# Tuning an antibody against a protein adenylyltransferase

A lone histidine sits on a helix of the target, a protein adenylyltransferase, with hydrophobic and acidic side chains for neighbours. An antibody Fv was modelled against this protein while a script chose mutations, making each set on the best design so far. All structures and changes in binding described here were computed, and none was measured.

Target sequence, possibly a single domain: MIYTLDEIKEKTIPIAIKYGVSSMSLFGSYARGEATDESDVDLLINKGEIKGLIDFVDFIHDLEQSLKCNVDVVTTSSHNKKFLEKICKDEVLIYGR

Starting Fv: VH: QVQLQESGPGLVKPSETLSLTCTVSGFSVDKYQLHWVRQAPGKGLEWLGVILKYGLTYYNTPFTSRLTISVDTSKNQFSLKLSSVTAADTAVYYCARTVHTVIDHWGQGTLVTVSS VL: EIVLTQSPDFQSVTPKEKVTITCRASQSVIDNLHWYQQKPDQSPKLLIKHASESVSGIPSRFSGSGSGTDFTLTINSLEAEDAATYYCQQTNKYPYTFGQGTKLEIK

This is the structural model for those sequences.
Amino acid sequence: MIYTLDEIKEKTIPIAIKYGVSSMSLFGSYARGEATDESDVDLLINKGEIKGLIDFVDFIHDLEQSLKCNVDVVTTSSHNKKFLEKICKDEVLIYGR
Amino acid sequence: QVQLQESGPGLVKPSETLSLTCTVSGFSVDKYQLHWVRQAPGKGLEWLGVILKYGLTYYNTPFTSRLTISVDTSKNQFSLKLSSVTAADTAVYYCARTVHTVIDHWGQGTLVTVSS
Amino acid sequence: EIVLTQSPDFQSVTPKEKVTITCRASQSVIDNLHWYQQKPDQSPKLLIKHASESVSGIPSRFSGSGSGTDFTLTINSLEAEDAATYYCQQTNKYPYTFGQGTKLEIK
């Protein structure tokens, strides 16, 4: 199954609100319009009110349950600055600012 | 042809660290969520933990202080270390992959016996 | 932690008969309940995903039903090769948990 941007928004925004995420962007193959049936949904977030590793893992898990596919989440506070710069080139904002 | 195969010592002494490697083919370890599950002889399945794509882990509660799961992308492998083992850790250990939150492929399993 | 209780623990069955195995969750898992078959000295094999979804390569005699807390695995017209232990698993919340297993034997 390949989601549209609107379908991703419908399935993910309620969960971002539930966990108090400040902003959320799509990156990777979905953001580039290159997704396949096997593509992960790749999300960049400002974690906002997410406070610990258990909450973060639970957030990822809820996204996967809603989307029925693998989800990868990167935070804007990541120490891997080279990776964050790469993400910014393809980023599509879907929630917040 | 997705395949997972466990390897490591079959015998470990009490108080030492159990160390296993899962070698995979048909997919890249950095693209999937990867799990360890064990089964004591004659007993049911017990989920140990998961490693996520970016190195985040979640361990089942009894194992949080003893278990480490890690990934080596250069070898296309992921591993399990369980410290301070006792006879209760004797089990067949399986590595596994999930797709759509479900384990779709299991390794063949490797028996690890904890004995003096 | 979500506890899964299977029933029965053991069942001796005749070929060609219909077999049902139940799994009850201690709290709702929605449809995030999966069934595995394990034959002696083998690794588990996925039979049914998300309560009722079929899996490629699995015989059509295997089906699943239920949602929330009560789930059923059904084998229509049992074959001799279906002698195995069957496990339910929930993936609704970490930690993931398995039922205690149901062992089927052929009479």

The prefixes H: and L: mark the antibody's heavy and light chains, and residues without a prefix belong to the target. Numbering runs sequentially along each chain and follows no antibody scheme.

## Round 1: L:N92Y

L:N92Y put a large aromatic ring into CDR-L3. The starting Fv had no reliably modelled position on the target, so the asparagine's partners were unknown. The predicted effect on binding was unfavorable. The mutant could not be placed reliably either, and was dropped.

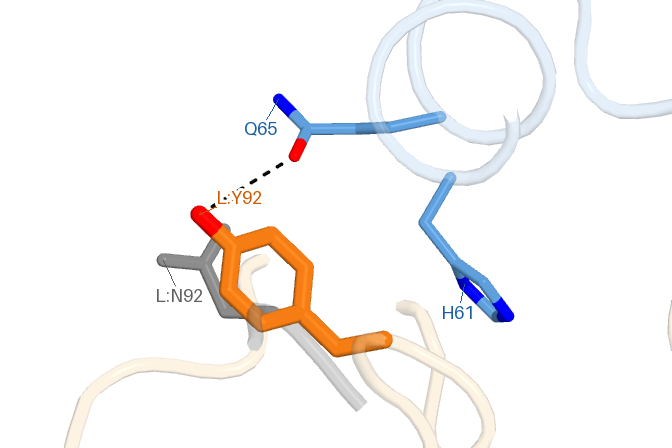
L:N92Y near His61 and Gln65, with the old side chain in gray, the new one in orange and target residues in blue. The close-ups each come from a single predicted structure, whose polar contacts are dashed; only those that persist from model to model count as bonds in the text.

## Round 2: H:L56F, L:T91Y and L:K93R

H:L56F, L:T91Y and L:K93R enlarged three side chains of unknown contacts in CDR-H2 and CDR-L3. Modelled binding worsened. The docking stayed uncertain, and no single mutation could be blamed.

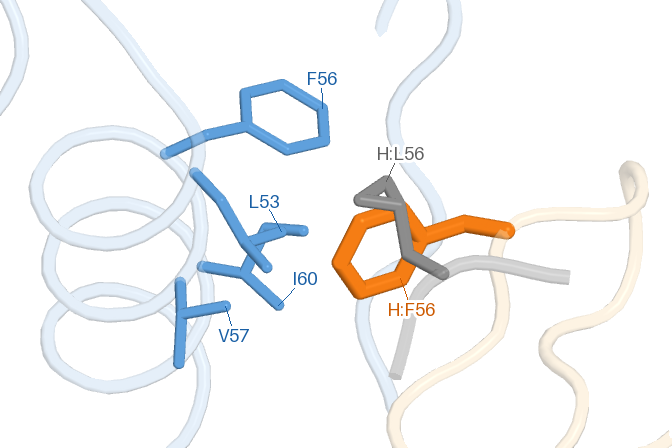
H:L56F beside Leu53, Phe56, Val57 and Ile60.

## Round 3: H:Q33W, H:L56F and L:D31W

H:Q33W and L:D31W placed a tryptophan in the first CDR of each chain, alongside H:L56F. This mutant was expected to bind less tightly than the starting Fv. The added aromatic surface produced no credible binding mode.

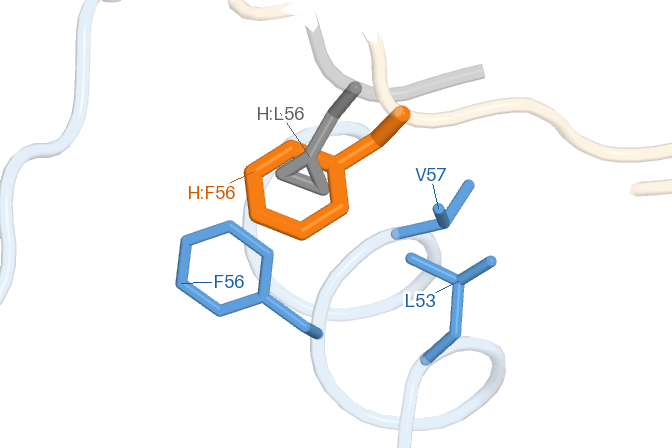
H:L56F with Leu53, Phe56 and Val57.

## Round 4: L:N32K

L:N32K replaced a neutral amide in CDR-L1 with a positive charge. It weakened predicted affinity. With no dependable contacts before or after, the cause remained open.

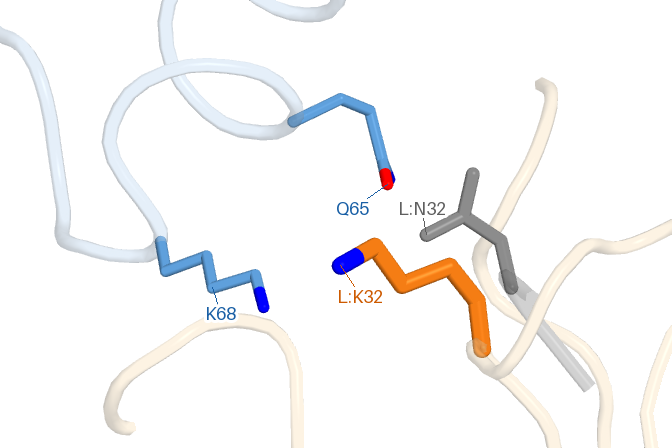
L:N32K near Gln65 and Lys68.

## Round 5: L:K93D

L:K93D reversed a charge in CDR-L3, where the lysine had no established partner. The computed effect was unfavorable for binding, and the antibody's placement was still unresolved.

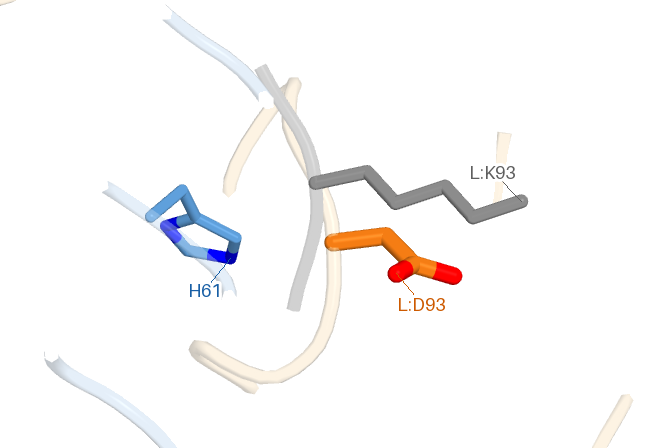
L:K93D shown with His61.

## Round 6: H:Y54I and L:K93N

H:Y54I removed a phenol ring from CDR-H2, while L:K93N removed the CDR-L3 charge. Binding worsened in the prediction. Neither complex was certain enough to suggest why.

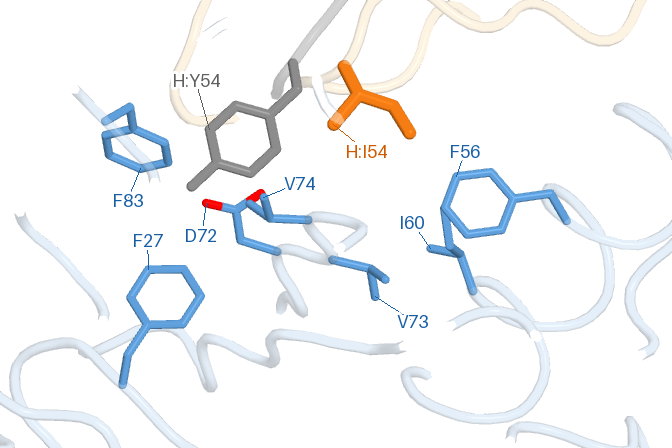
H:Y54I among Phe27, Phe56, Ile60, Asp72, Val73, Val74 and Phe83.

## Round 7: H:K53R

H:K53R kept a positive charge in CDR-H2 but spread it over a broader group. The mutant was predicted to bind less well than the starting Fv. It too lacked a trustworthy orientation on the target.

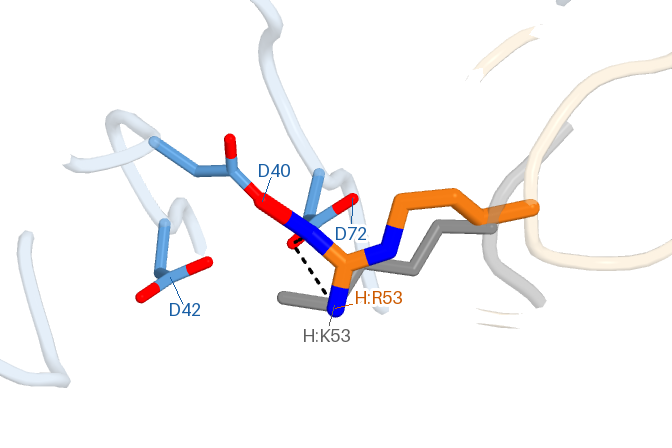
H:K53R near Asp40, Asp42 and Asp72.

## Round 8: L:N92V

L:N92V tried a small, branched hydrophobic residue where round 1 had tried tyrosine. It lowered modelled affinity, again without interpretable contacts. The starting Fv remained the best design so far.

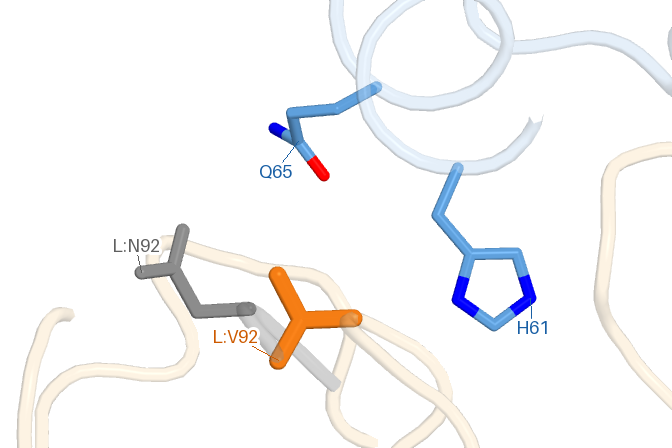
L:N92V near His61 and Gln65.

## Round 9: H:T101V and L:T91I

H:T101V in CDR-H3 and L:T91I in CDR-L3 exchanged two threonines, whose partners were unknown, for hydrophobic residues. The predicted effect was favorable for binding, and both were carried forward.

The complex now had a well-defined arrangement. H:Val101 rested against Glu64, Lys68 and Cys69, and its backbone hydrogen-bonded to Asn70. The backbone of L:Ile91 hydrogen-bonded to His61 and Gln65. Valine has threonine's shape without a hydroxyl to desolvate, which may have suited the carbon stems of Glu64 and Lys68. Because the mutations came together, neither could take the credit alone.

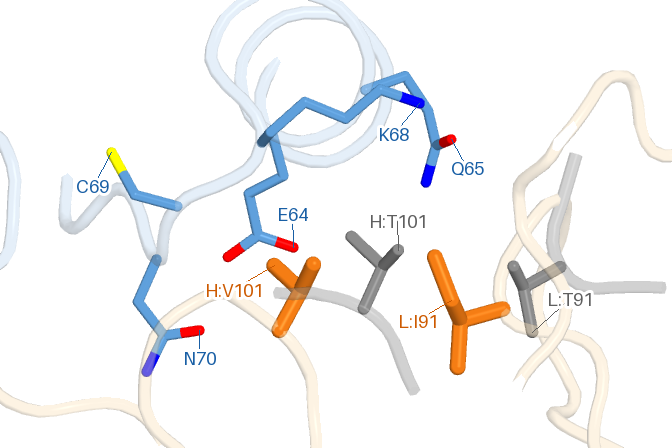
H:T101V and L:T91I with Glu64, Gln65, Lys68, Cys69 and Asn70.

## Round 10: H:Y54F

H:Y54F deleted a single hydroxyl. The tyrosine had lain against Phe27, Asp72, Val74 and Phe83 and hydrogen-bonded to Asp42. Predicted binding worsened, so tyrosine stayed.

With phenylalanine, the antibody no longer docked convincingly. The polar tip had probably helped to anchor the loop in a way the ring alone could not.

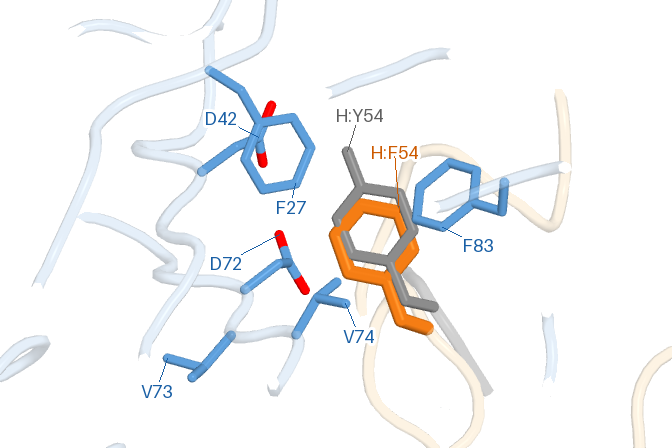
H:Y54F among Phe27, Asp42, Asp72, Val73, Val74 and Phe83.

## Round 11: H:Y58R

H:Y58R replaced a CDR-H2 tyrosine that leaned on Val57. The mutant was expected to bind more tightly than the best design so far, and took its place.

Arginine lay along Ile54 and Val57 and formed a salt bridge with Asp58. Its long stem and charged tip apparently matched a hydrophobic patch with an acid at its edge. Elsewhere, H:Tyr54 gained a hydrogen bond to Asp72 and L:Ile91 settled against Gln65. H:Lys53 lost its packing with Asp72, and H:His100 lost both its packing with Cys69 and its bond to the Asp37 backbone.

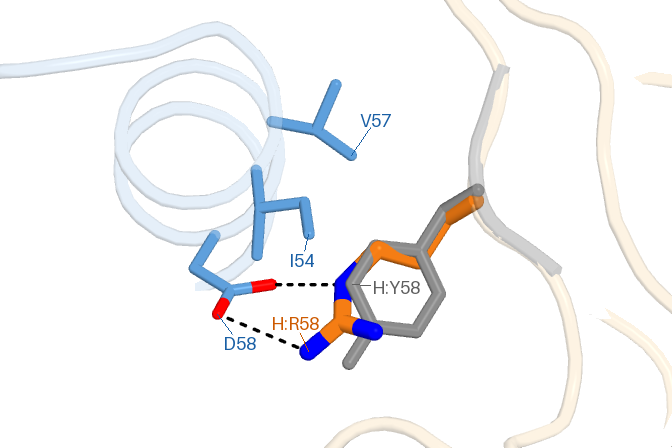
H:Y58R with Ile54, Val57 and Asp58, the old binder superimposed on the new pose.

## Round 12: H:R58N

H:R58N shortened and neutralized the side chain spanning Ile54, Val57 and Asp58. It weakened computed affinity and was discarded.

Asparagine only grazed Val57, and the missing salt bridge and packing were the likely cost. H:Leu52 also slipped off Val57 and H:Tyr54 lost its bond to Asp72, although H:Lys53 regained packing there.

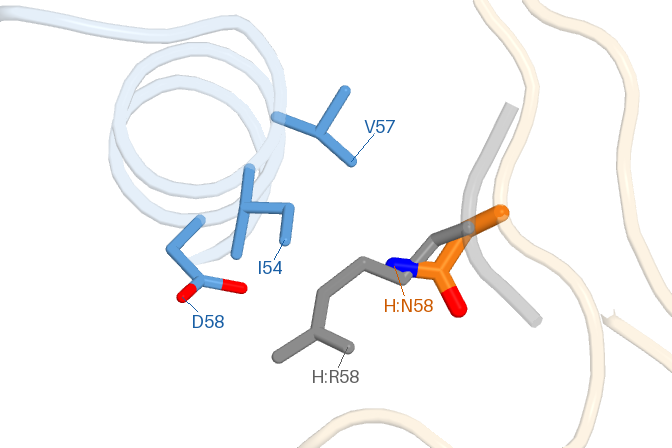
H:R58N beside Ile54, Val57 and Asp58.

## Round 13: H:H100K

H:H100K changed a CDR-H3 histidine that made only glancing contact with Asp37, Glu38, Lys68, Cys69 and Asn70. The modelled effect on binding was favorable, and the mutation was kept.

Lysine hydrogen-bonded to the backbone of Asp37, while H:Tyr54 gave up its bond to Asp72. A flexible, positively charged donor plausibly reached this acidic loop more easily than histidine had.

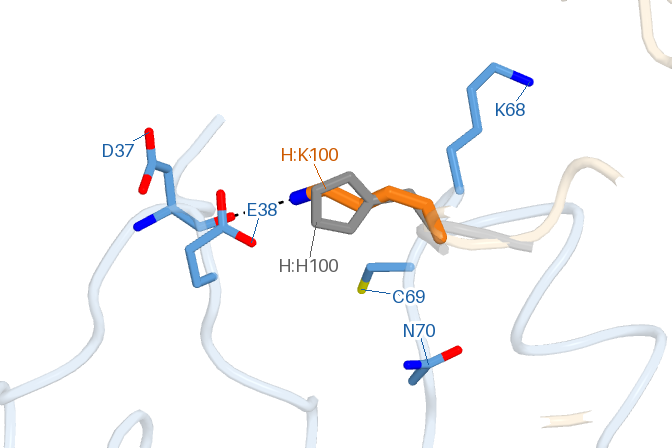
H:H100K with Asp37, Glu38, Lys68, Cys69 and Asn70.

## Round 14: L:I30R

L:I30R altered a CDR-L1 residue that had no consistent contact with the target. Predicted binding held about level, and isoleucine was retained. Arginine merely brushed Gln65, suggesting that the position lay too far out to matter much.

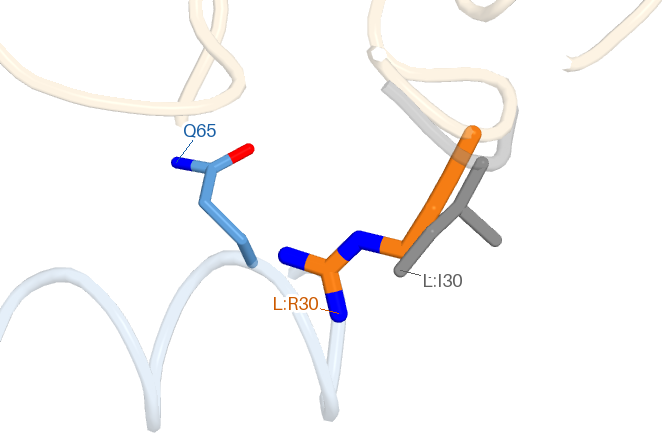
L:I30R near Gln65.

## Round 15: H:L56N

H:L56N put an amide in place of a leucine nestled against Phe56 and Val57. The mutant was predicted to bind less strongly than the best design so far and was set aside.

Asparagine kept the Val57 contact but lost Phe56, probably because a polar group fitted that hydrophobic surface poorly. H:Tyr54 gained hydrogen bonds to Asp72 and the Val73 backbone, and L:Tyr94 met Val57, yet these additions did not compensate.

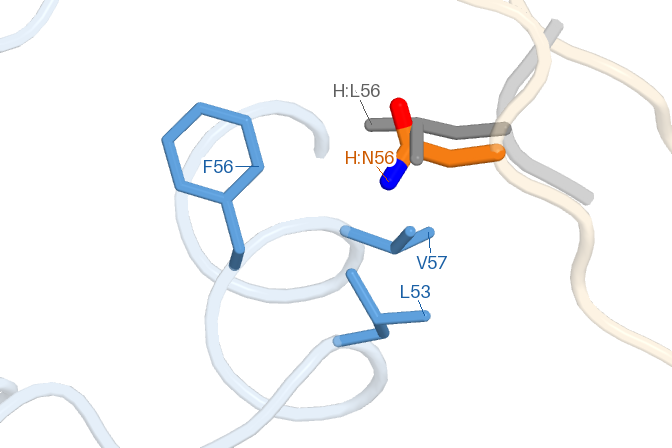
H:L56N beside Leu53, Phe56 and Val57.

## Round 16: H:R58N

H:R58N came up again, now with H:Lys100 present. The arginine still covered Ile54 and Val57 and paired with Asp58. The mutation reduced predicted affinity, so arginine stayed.

As before, asparagine scarcely reached Val57 and H:Leu52 lost its hold there. New packing of H:Lys53 with Asp72 and L:Tyr94 with Val57 did not make up the difference, reinforcing the inference that arginine's reach and charge mattered.

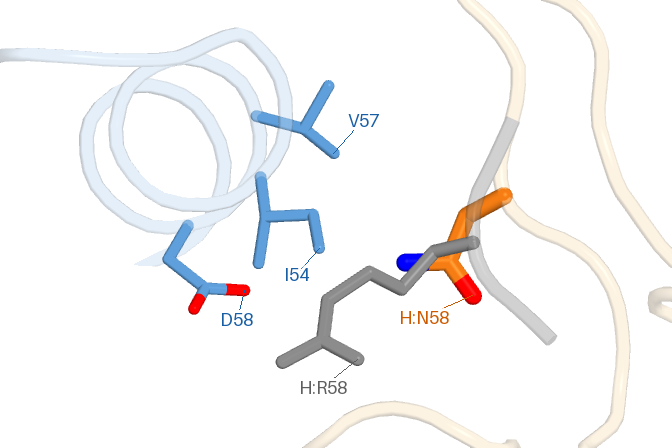
H:R58N with Ile54, Val57 and Asp58.

## Round 17: H:D30S, H:Y54K and L:N32R

H:D30S, H:Y54K and L:N32R changed three loops at once. H:Asp30 had no lasting target contact, H:Tyr54 by now only skimmed Asp72, and L:Asn32 rested on Gln65. The computed effect was favorable for binding, and all three were kept.

H:Lys54 hydrogen-bonded to the backbone of Val73, L:Arg32 stayed against Gln65, and H:Ser30 found no steady partner. Each mutation made the antibody more positive, which may have suited this acid-rich site. None was isolated, however, and charge was no general remedy, since L:N32K alone had fared worse on the starting Fv.

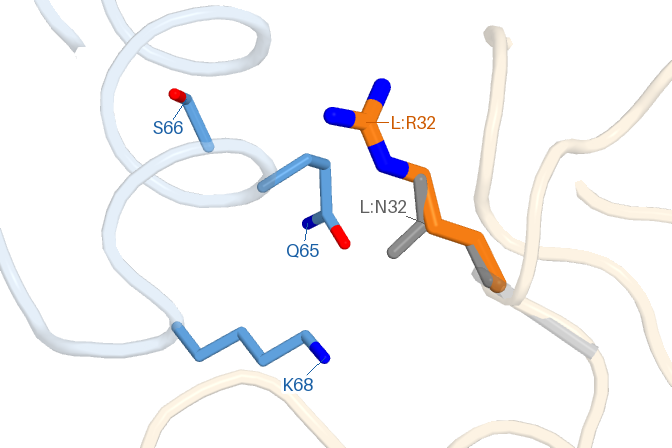
L:N32R near Gln65, Ser66 and Lys68.

## The resulting design

The best design overall came from round 17 and carried H:D30S, H:Y54K, H:Y58R, H:H100K, H:T101V, L:N32R and L:T91I. It was predicted to bind far better than the starting Fv, with a confidently modelled interface.

Final Fv: VH: QVQLQESGPGLVKPSETLSLTCTVSGFSVSKYQLHWVRQAPGKGLEWLGVILKKGLTRYNTPFTSRLTISVDTSKNQFSLKLSSVTAADTAVYYCARTVKVVIDHWGQGTLVTVSS VL: EIVLTQSPDFQSVTPKEKVTITCRASQSVIDRLHWYQQKPDQSPKLLIKHASESVSGIPSRFSGSGSGTDFTLTINSLEAEDAATYYCQQINKYPYTFGQGTKLEIK

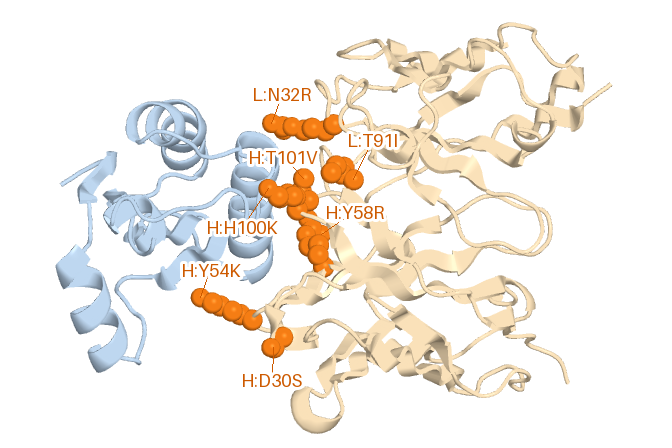
The whole final complex, with the target in pale blue, the antibody in pale orange and side chains that differ from the start as orange spheres.

## What this target wants from a binder

Along the hydrophobic stretch of the helix, the predictions favored aliphatic packing from CDR-H2: H:Leu56 against Leu53, Phe56 and Val57, and H:Leu52 against Val57. Beside them they favored a long, positive side chain, H:Arg58, that covered Val57 and paired with Asp58.

Farther along, the favored pair was the branched, hydrophobic H:Val101 and L:Ile91, which together covered Glu64, Gln65, Lys68 and Cys69. The site's histidine, His61, was held by L:Tyr94, L:Tyr96 and the L:Ile91 backbone. H:Gln33 hydrogen-bonded to Glu64, while L:Asp31 and L:His50 engaged Lys68, though none of these supporting residues was tested alone.

Toward the acidic loop and neighbouring strand, the predictions favored long hydrogen-bond donors. H:Lys53 formed salt bridges with Asp40 and Asp72, while H:Lys54 and H:Lys100 reached the target's backbone.

The predictions argued against a purely hydrophobic side chain at H:54 and a short amide at H:56 or H:58. Extra aromatic bulk never helped either, although it was tried only before the antibody had a defined place on the target.